Interviewer: The target is a cystatin domain-containing protein from Triticeae.

Target sequence: GKKWMGEEVMLAFEKYKEGKSQFKDVVDYGLDELQHQCFSMESDDHTFHHFNFTVKMKKSDGDWSSTPYFAEVKEIYGRKYYSCYELSSYDDGHCNACKN

Starting minibinder: KLRIVIEIDKNNVKIYAYASKITRNKEKLMRLAGKIIWKFKEDDKEKFIKITRELFKIIKKLQ

The predicted pose of the binder on its target:
């Protein structure tokens, strides 16, 4: 399961990264670690997939660094919706499916 | 109100069903849960999703 879930989370991250100036100096990046995952099914047509993960990134003048993110891949009636945001030391991500 | 949650922490897979009443077919439900875990370990996305839907439908009928 790790390969296809790693592909899914990196797709969400790539959509988040797109067009953002904070990433313009990034020359290489990839999945560092999948820390936690939750797959929730509420109907045949409503699924939610949540990820806590880290991404390693290298800037042109720097060494590799690793940053934590949260991602959601929501599939509703066959359409996928992606969201992703950076975690901080005060924000561990939110997943109602995982916490209920 | 029915929800199936599959929690994955490295290679540890846990399956929760949030349903009103489940009093029968315990052995069948456990076998399906085992198949879901097995297909996750085999990296078989299509069968993982398919068997999870099958589990969802069976629990839905038991409510």
């Amino acid at each position: 399961g790790k390969k296809w879930m790693g592909e899914e989370v990196m797709l969400a991250f790539e959509k988040y990264k797109e067009g953002k100036s904070q990433f313009k100096d990034v020359v290489d990046y990839g999945l560092d670690e999948l820390q936690h995952q939750c797959f929730s099914m509420e109907s045949d047509d409503h699924t939610f997939h949540h990820f806590n993960f880290t991404v390693k990134m290298k800037k042109s003048d720097g060494d590799w660094s690793s940053t934590p993110y949260f991602a959601e891949v929501k599939e509703i009636y066959g359409r996928k919706y992606y969201s992703c945001y950076e975690l901080s030391s005060y924000d561990d991500g939110h997943c109602n499916a995982c916490k209920n | 109100k029915l929800r199936i949650v599959i929690e994955i922490d490295k290679n540890n897979v846990k399956i929760y069903a949030y349903a009103s009443k489940i009093t029968r077919n315990k052995e069948k439900l456990m076998r399906l849960a085992g198949k879901i875990i097995w297909k996750f370990k085999e990296d078989d996305k299509e069968k993982f999703i398919k068997i999870t839907r099958e589990l969802f439908k069976i629990i839905k009928k038991l409510q």

Designer: All structures here, and all verdicts on whether binding rises, falls or holds, are computed rather than measured.

Interviewer: The binder's loop residue Lys10 grazes target Lys2, while in its second helix Arg53 rests on Met41 and Lys57 brushes Asp44. Does Lys10Arg/Arg53Lys/Lys57Phe bind more tightly or more loosely?

Designer: Neither, by prediction, so the start remains the incumbent. Arg10 gains a salt bridge to target Glu33 and hydrogen bonds to Lys2 and Gln35, Lys53 keeps Met41, and Phe57 makes no lasting contact. Gains and losses may cancel.

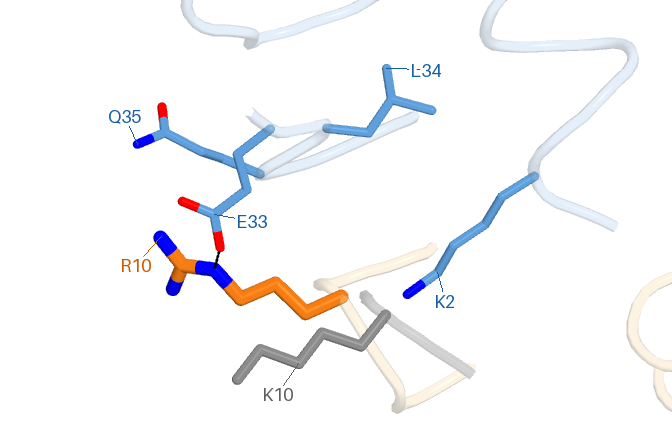
Lys10Arg near target Lys2, Glu33 and Gln35, with the old side chain gray, the new orange and target residues blue. Dashes in these pictures mark polar contacts in a single prediction; some don't hold up in repeat predictions, and the text doesn't count them.

Interviewer: Binder Arg3, in the first strand, lies against target Glu42, Ala97 and Asn100. Loop residue Asn11 grazes Lys2, and first-helix Phe40 meets Gly1 and Met5. How would binding shift with Arg3Trp/Asn11Trp/Phe40Gln?

Designer: It would likely weaken, and no reliable pose emerges. Losing a positive charge beside target Glu42 or a hydrophobic ring beside Met5 could be responsible.

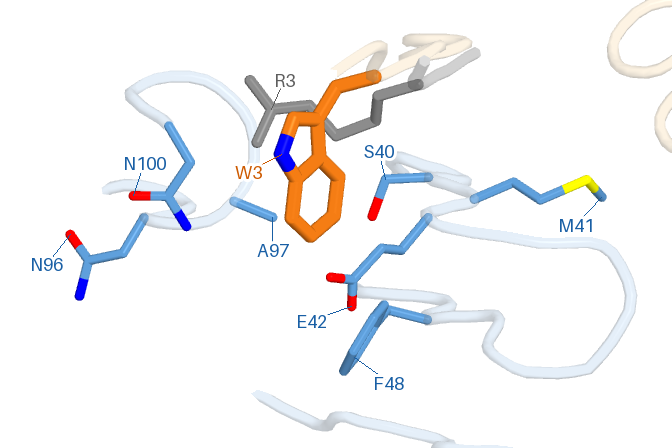
Arg3Trp with target Glu42, Ala97 and Asn100.

Interviewer: What would you expect from Leu2Phe, at a binder loop position that only skims target Met41 and Glu42?

Designer: Probably weaker binding. The mutant cannot be placed with confidence, and leucine's marginal contacts don't explain why.

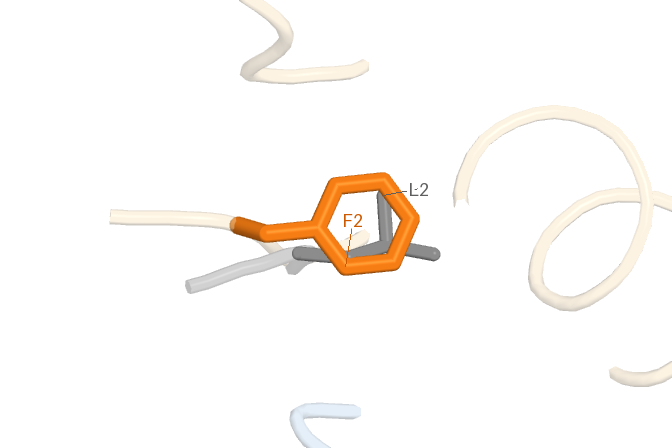
Leu2Phe, with no target residue near enough to draw.

Interviewer: Binder Ile8, on the first strand, touches target Met5 and pairs backbones with Gln37. Is Arg3Val/Ile8Val, which also replaces the arginine beside Glu42, tighter or looser?

Designer: Looser, the prediction says, with the pose uncertain. Valine suits strands, but both side chains shrink and may no longer reach their partners.

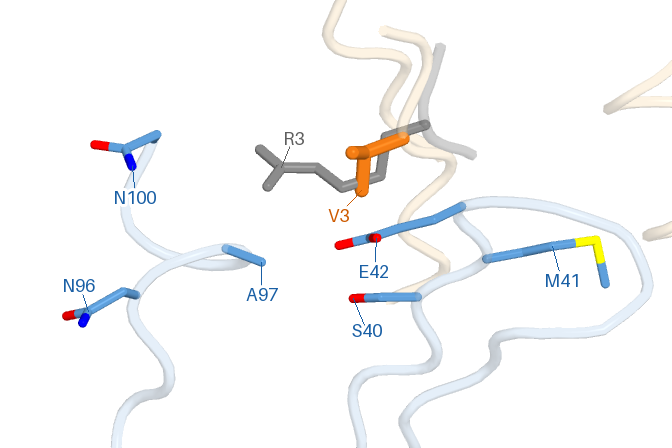
Arg3Val with target Glu42, Ala97 and Asn100.

Interviewer: In the binder's second helix, Phe48 sits against target Trp4 and Phe39. How would binding respond to Arg3Ser/Phe48Tyr?

Designer: It would likely fall, again without a dependable pose. Serine lacks arginine's reach and charge, and tyrosine may bury a hydroxyl among aromatic rings. Either could hurt.

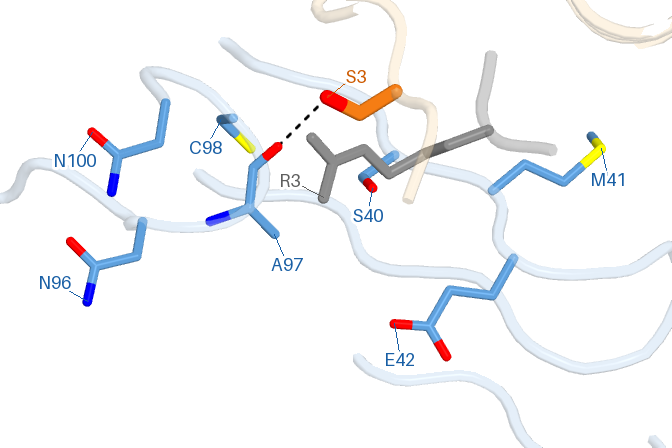
Arg3Ser with target Glu42, Ala97 and Asn100.

Interviewer: First-strand Glu7 of the binder touches and hydrogen-bonds target His36. What should Glu7Lys/Phe48Tyr do?

Designer: Probably weaken binding; no convincing complex forms in the model. Lysine cannot accept a hydrogen bond as glutamate does, though Tyr48 remains a suspect too.

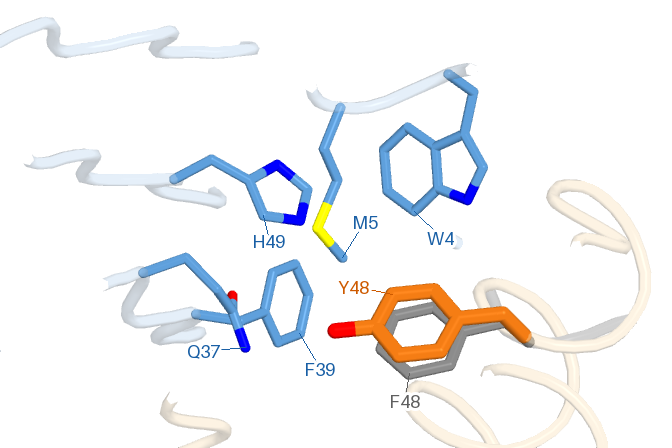
Phe48Tyr with target Trp4, Met5 and Phe39.

Interviewer: Binder Ile6, in that same strand, leans on target Phe39 and bonds to its backbone. Does Ile6Val tighten or loosen binding?

Designer: It is predicted to bind about as well, so the incumbent stays. Valine keeps both interactions, suggesting that isoleucine's extra carbon is dispensable.

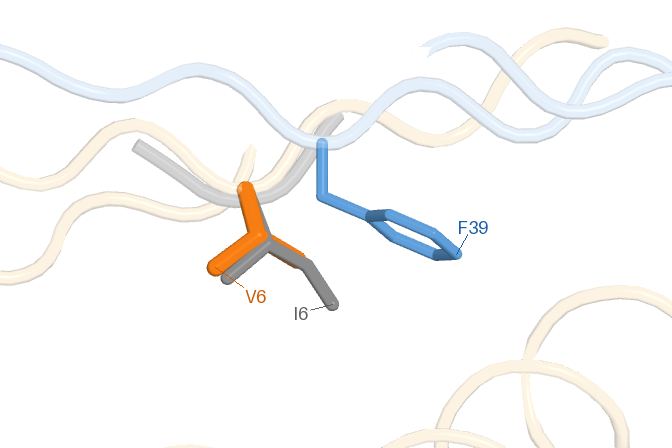
Ile6Val beside target Phe39.

Interviewer: How would binding shift with Glu7Leu/Phe48Tyr/Arg53Leu, changing the binder's partners for target His36, the Trp4 and Phe39 pair, and Met41?

Designer: It would likely weaken, with no trustworthy pose. Leucine's side chain cannot hydrogen-bond His36. Every mutant carrying Tyr48 has fared worse, but always alongside other mutations, so blame is unsettled.

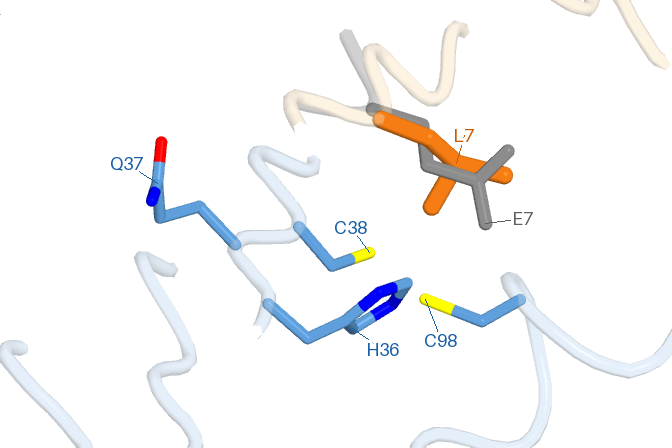
Glu7Leu with target His36, Gln37 and Cys38.

Interviewer: What do you expect of Phe40Tyr, where the binder's first helix covers target Gly1 and Met5?

Designer: Probably stronger binding, and it becomes the incumbent. Tyrosine packs against the same residues. Elsewhere, binder Asp9 reaches target His36 and Lys57 reaches Asp44, while Ile49 leaves Phe39. The fit may shift favorably, but no contact shows a role for the hydroxyl.

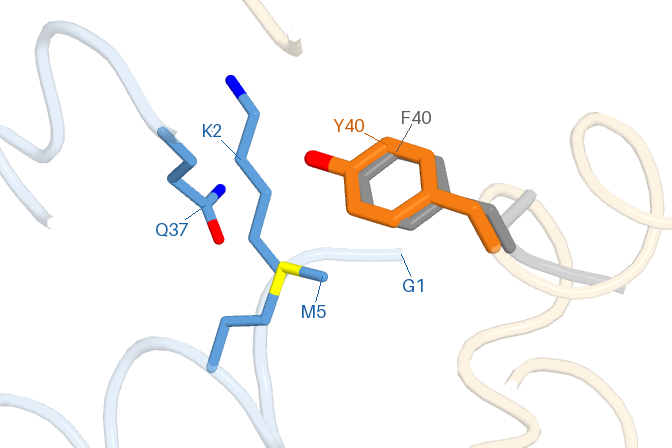
Phe40Tyr with target Gly1, Lys2, Met5 and Gln37.

Interviewer: Is Leu2Pro/Ile6Val tighter or looser? Those binder residues skim target Met41 and Glu42 and lean on Phe39, respectively.

Designer: Tighter, as modelled, and both mutations carry forward. Pro2 remains peripheral, and Val6 keeps only its backbone bond. Binder Thr52 now touches target Phe39, and Lys60 forms a salt bridge with Asp44. Proline may stiffen the strand's entrance, but it is never tried alone.

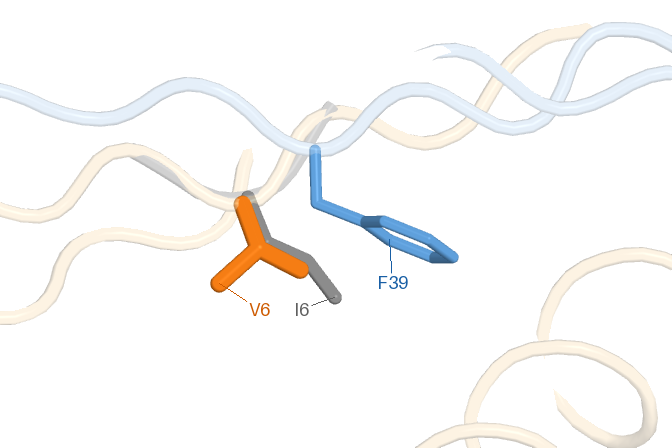
Ile6Val next to target Phe39.

Interviewer: Binder Tyr40 covers target Gly1 and Met5, and second-helix Phe56 spans Met41 through Asp44. How would binding move with Tyr40Ile/Phe56Leu?

Designer: It would probably strengthen, giving a new incumbent. Ile40 retains target Met5, and Leu56 retains Met41, Glu42 and Ser43. Binder Ile49 regains Phe39 and Arg53 meets Asp44, though some other contacts lapse. Smaller aliphatic groups may let the helices settle better.

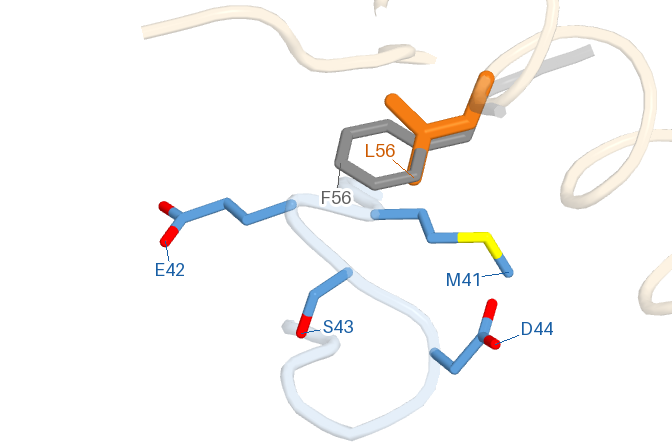
Phe56Leu with target Met41, Glu42, Ser43 and Asp44.

Interviewer: Binder Ile4 pairs its strand backbone with target Met41, whereas loop Lys21 and first-helix Leu29 make no stable contact. What would Ile4Val/Lys21Asn/Leu29Ile do?

Designer: Probably strengthen binding, and all three join the incumbent. Val4 keeps the backbone bond and the others stay off the target, so the contacts offer no explanation.

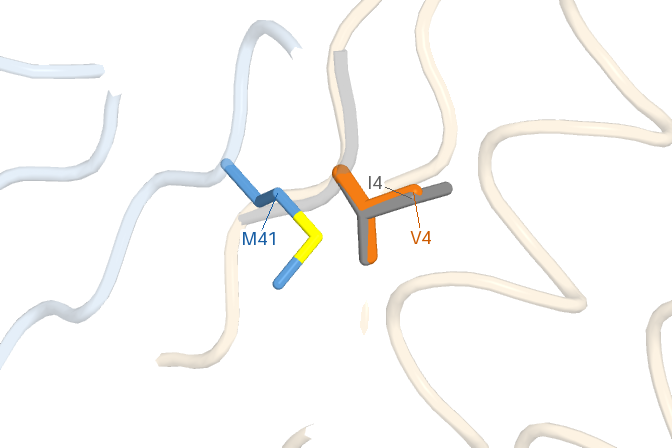
Ile4Val beside target Met41.

Interviewer: Thr52, in the binder's second helix, presses on target Met41. Does Thr52Ala bind more tightly or more loosely?

Designer: Far more loosely, by prediction. Alanine still touches Met41, but binder Ile40 loses target Met5. Threonine's branched side chain may fill space that keeps the helices seated.

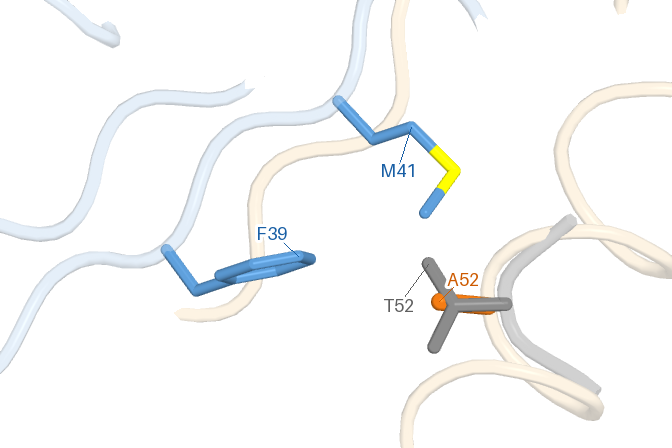
Thr52Ala with target Phe39 and Met41.

Interviewer: Binder Lys41, in the first helix, bonds backbone to backbone with target Gly1, and second-helix Lys60 hydrogen-bonds the backbone of target Glu42. How would Lys41Asp/Lys60Leu shift binding?

Designer: It would likely weaken sharply. Both positions disengage, and despite new contacts elsewhere, binder Ile8 and Ile40 lose target Met5. Leucine cannot replace lysine's hydrogen bond, and the more negative charge may suit this surface poorly.

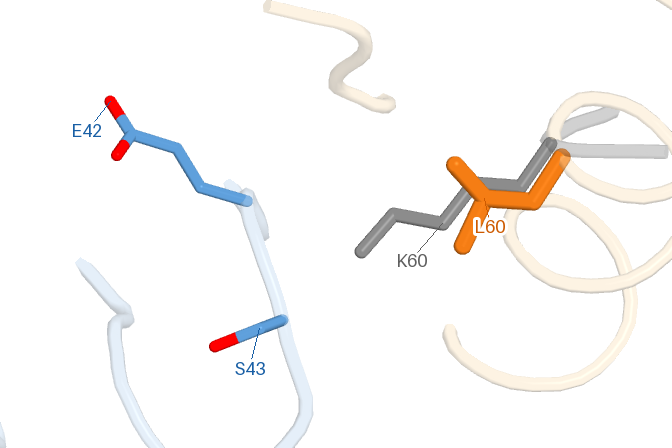
Lys60Leu near target Glu42 and Ser43.

Interviewer: What would you expect from Lys1Tyr, at the binder's flexible tip, which has no persistent target contact?

Designer: Probably no change, so it isn't kept. Tyrosine touches and hydrogen-bonds target Glu42, but an exposed terminal contact may be worth little.

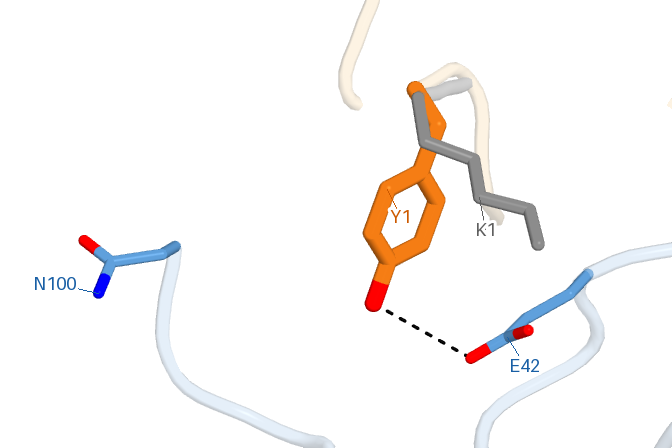
Lys1Tyr with target Glu42 and Asn100.

Interviewer: Binder Lys41 holds target Gly1, while Arg53 touches Met41 and forms a salt bridge with Asp44. Is Lys41Ile/Arg53Leu tighter or looser?

Designer: Neither, in the model, and the incumbent stands. Ile41 lets go of Gly1, and Leu53 preserves the packing without the salt bridge. Both polar links look expendable, hinting that the Lys41Asp/Lys60Leu drop involves the aspartate or the loss of Lys60.

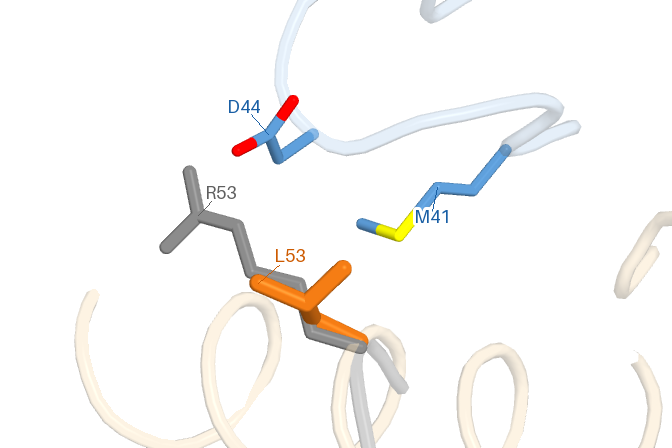
Arg53Leu with target Met41 and Asp44.

Interviewer: Binder Val6 bonds to target Phe39's backbone, and Leu56 lies along Met41, Glu42 and Ser43. How would binding shift with Val6Met/Leu56Tyr?

Designer: It would likely weaken. Met6 adds packing on target Phe39, and Tyr56 reaches Asp44 and bonds to Glu42's backbone. However, binder Glu7 loses its His36 hydrogen bond and Val5 leaves Ser40. The added bulk may nudge the strand out of place.

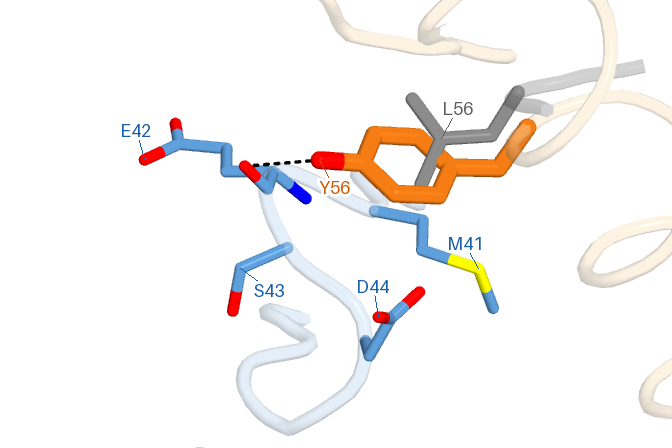
Leu56Tyr with target Met41, Glu42, Ser43 and Asp44.

Interviewer: Which design comes out best overall?

Designer: The incumbent carrying Leu2Pro/Ile4Val/Ile6Val/Lys21Asn/Leu29Ile/Phe40Ile/Phe56Leu, predicted to bind far better than the start, with a confidently modelled interface.

Its sequence: KPRVVVEIDKNNVKIYAYASNITRNKEKIMRLAGKIIWKIKEDDKEKFIKITRELLKIIKKLQ

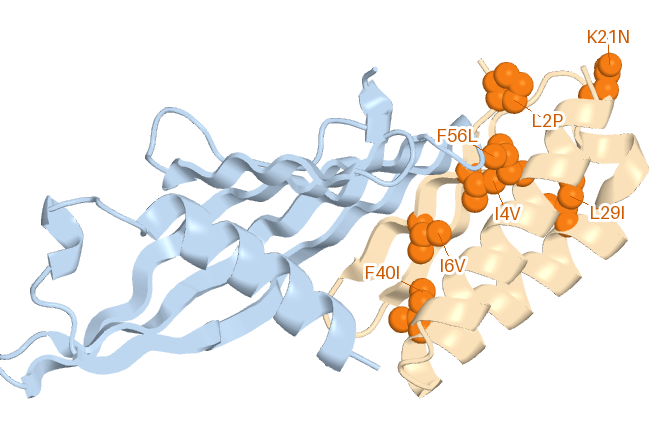
The final complex, with the target pale blue, the binder pale orange and side chains that differ from the start as orange spheres.

Interviewer: What does this target want from a binder?

Designer: The predictions favor a strand whose positions 4, 6 and 8 pair backbones with target Met41, Phe39 and Gln37. Compact, branched side chains suit it, flanked by Arg3 against target Glu42 and Glu7 bonding His36.

From the binder's helices, they favor a hydrophobic group at 40 over target Met5, Phe48 against Trp4 and Phe39, Thr52 and Leu56 on Met41, and Lys60 reaching Glu42's backbone. Position 53 seems to need packing more than charge.

They argue most directly against alanine at 52 and phenylalanine at 2. Replacing Arg3, Glu7, Phe48 or Lys60, putting aspartate at 41, or enlarging 6 and 56 together also looks risky, though that evidence comes from combined mutations. Extra contacts at the edges bring no predicted gain by themselves.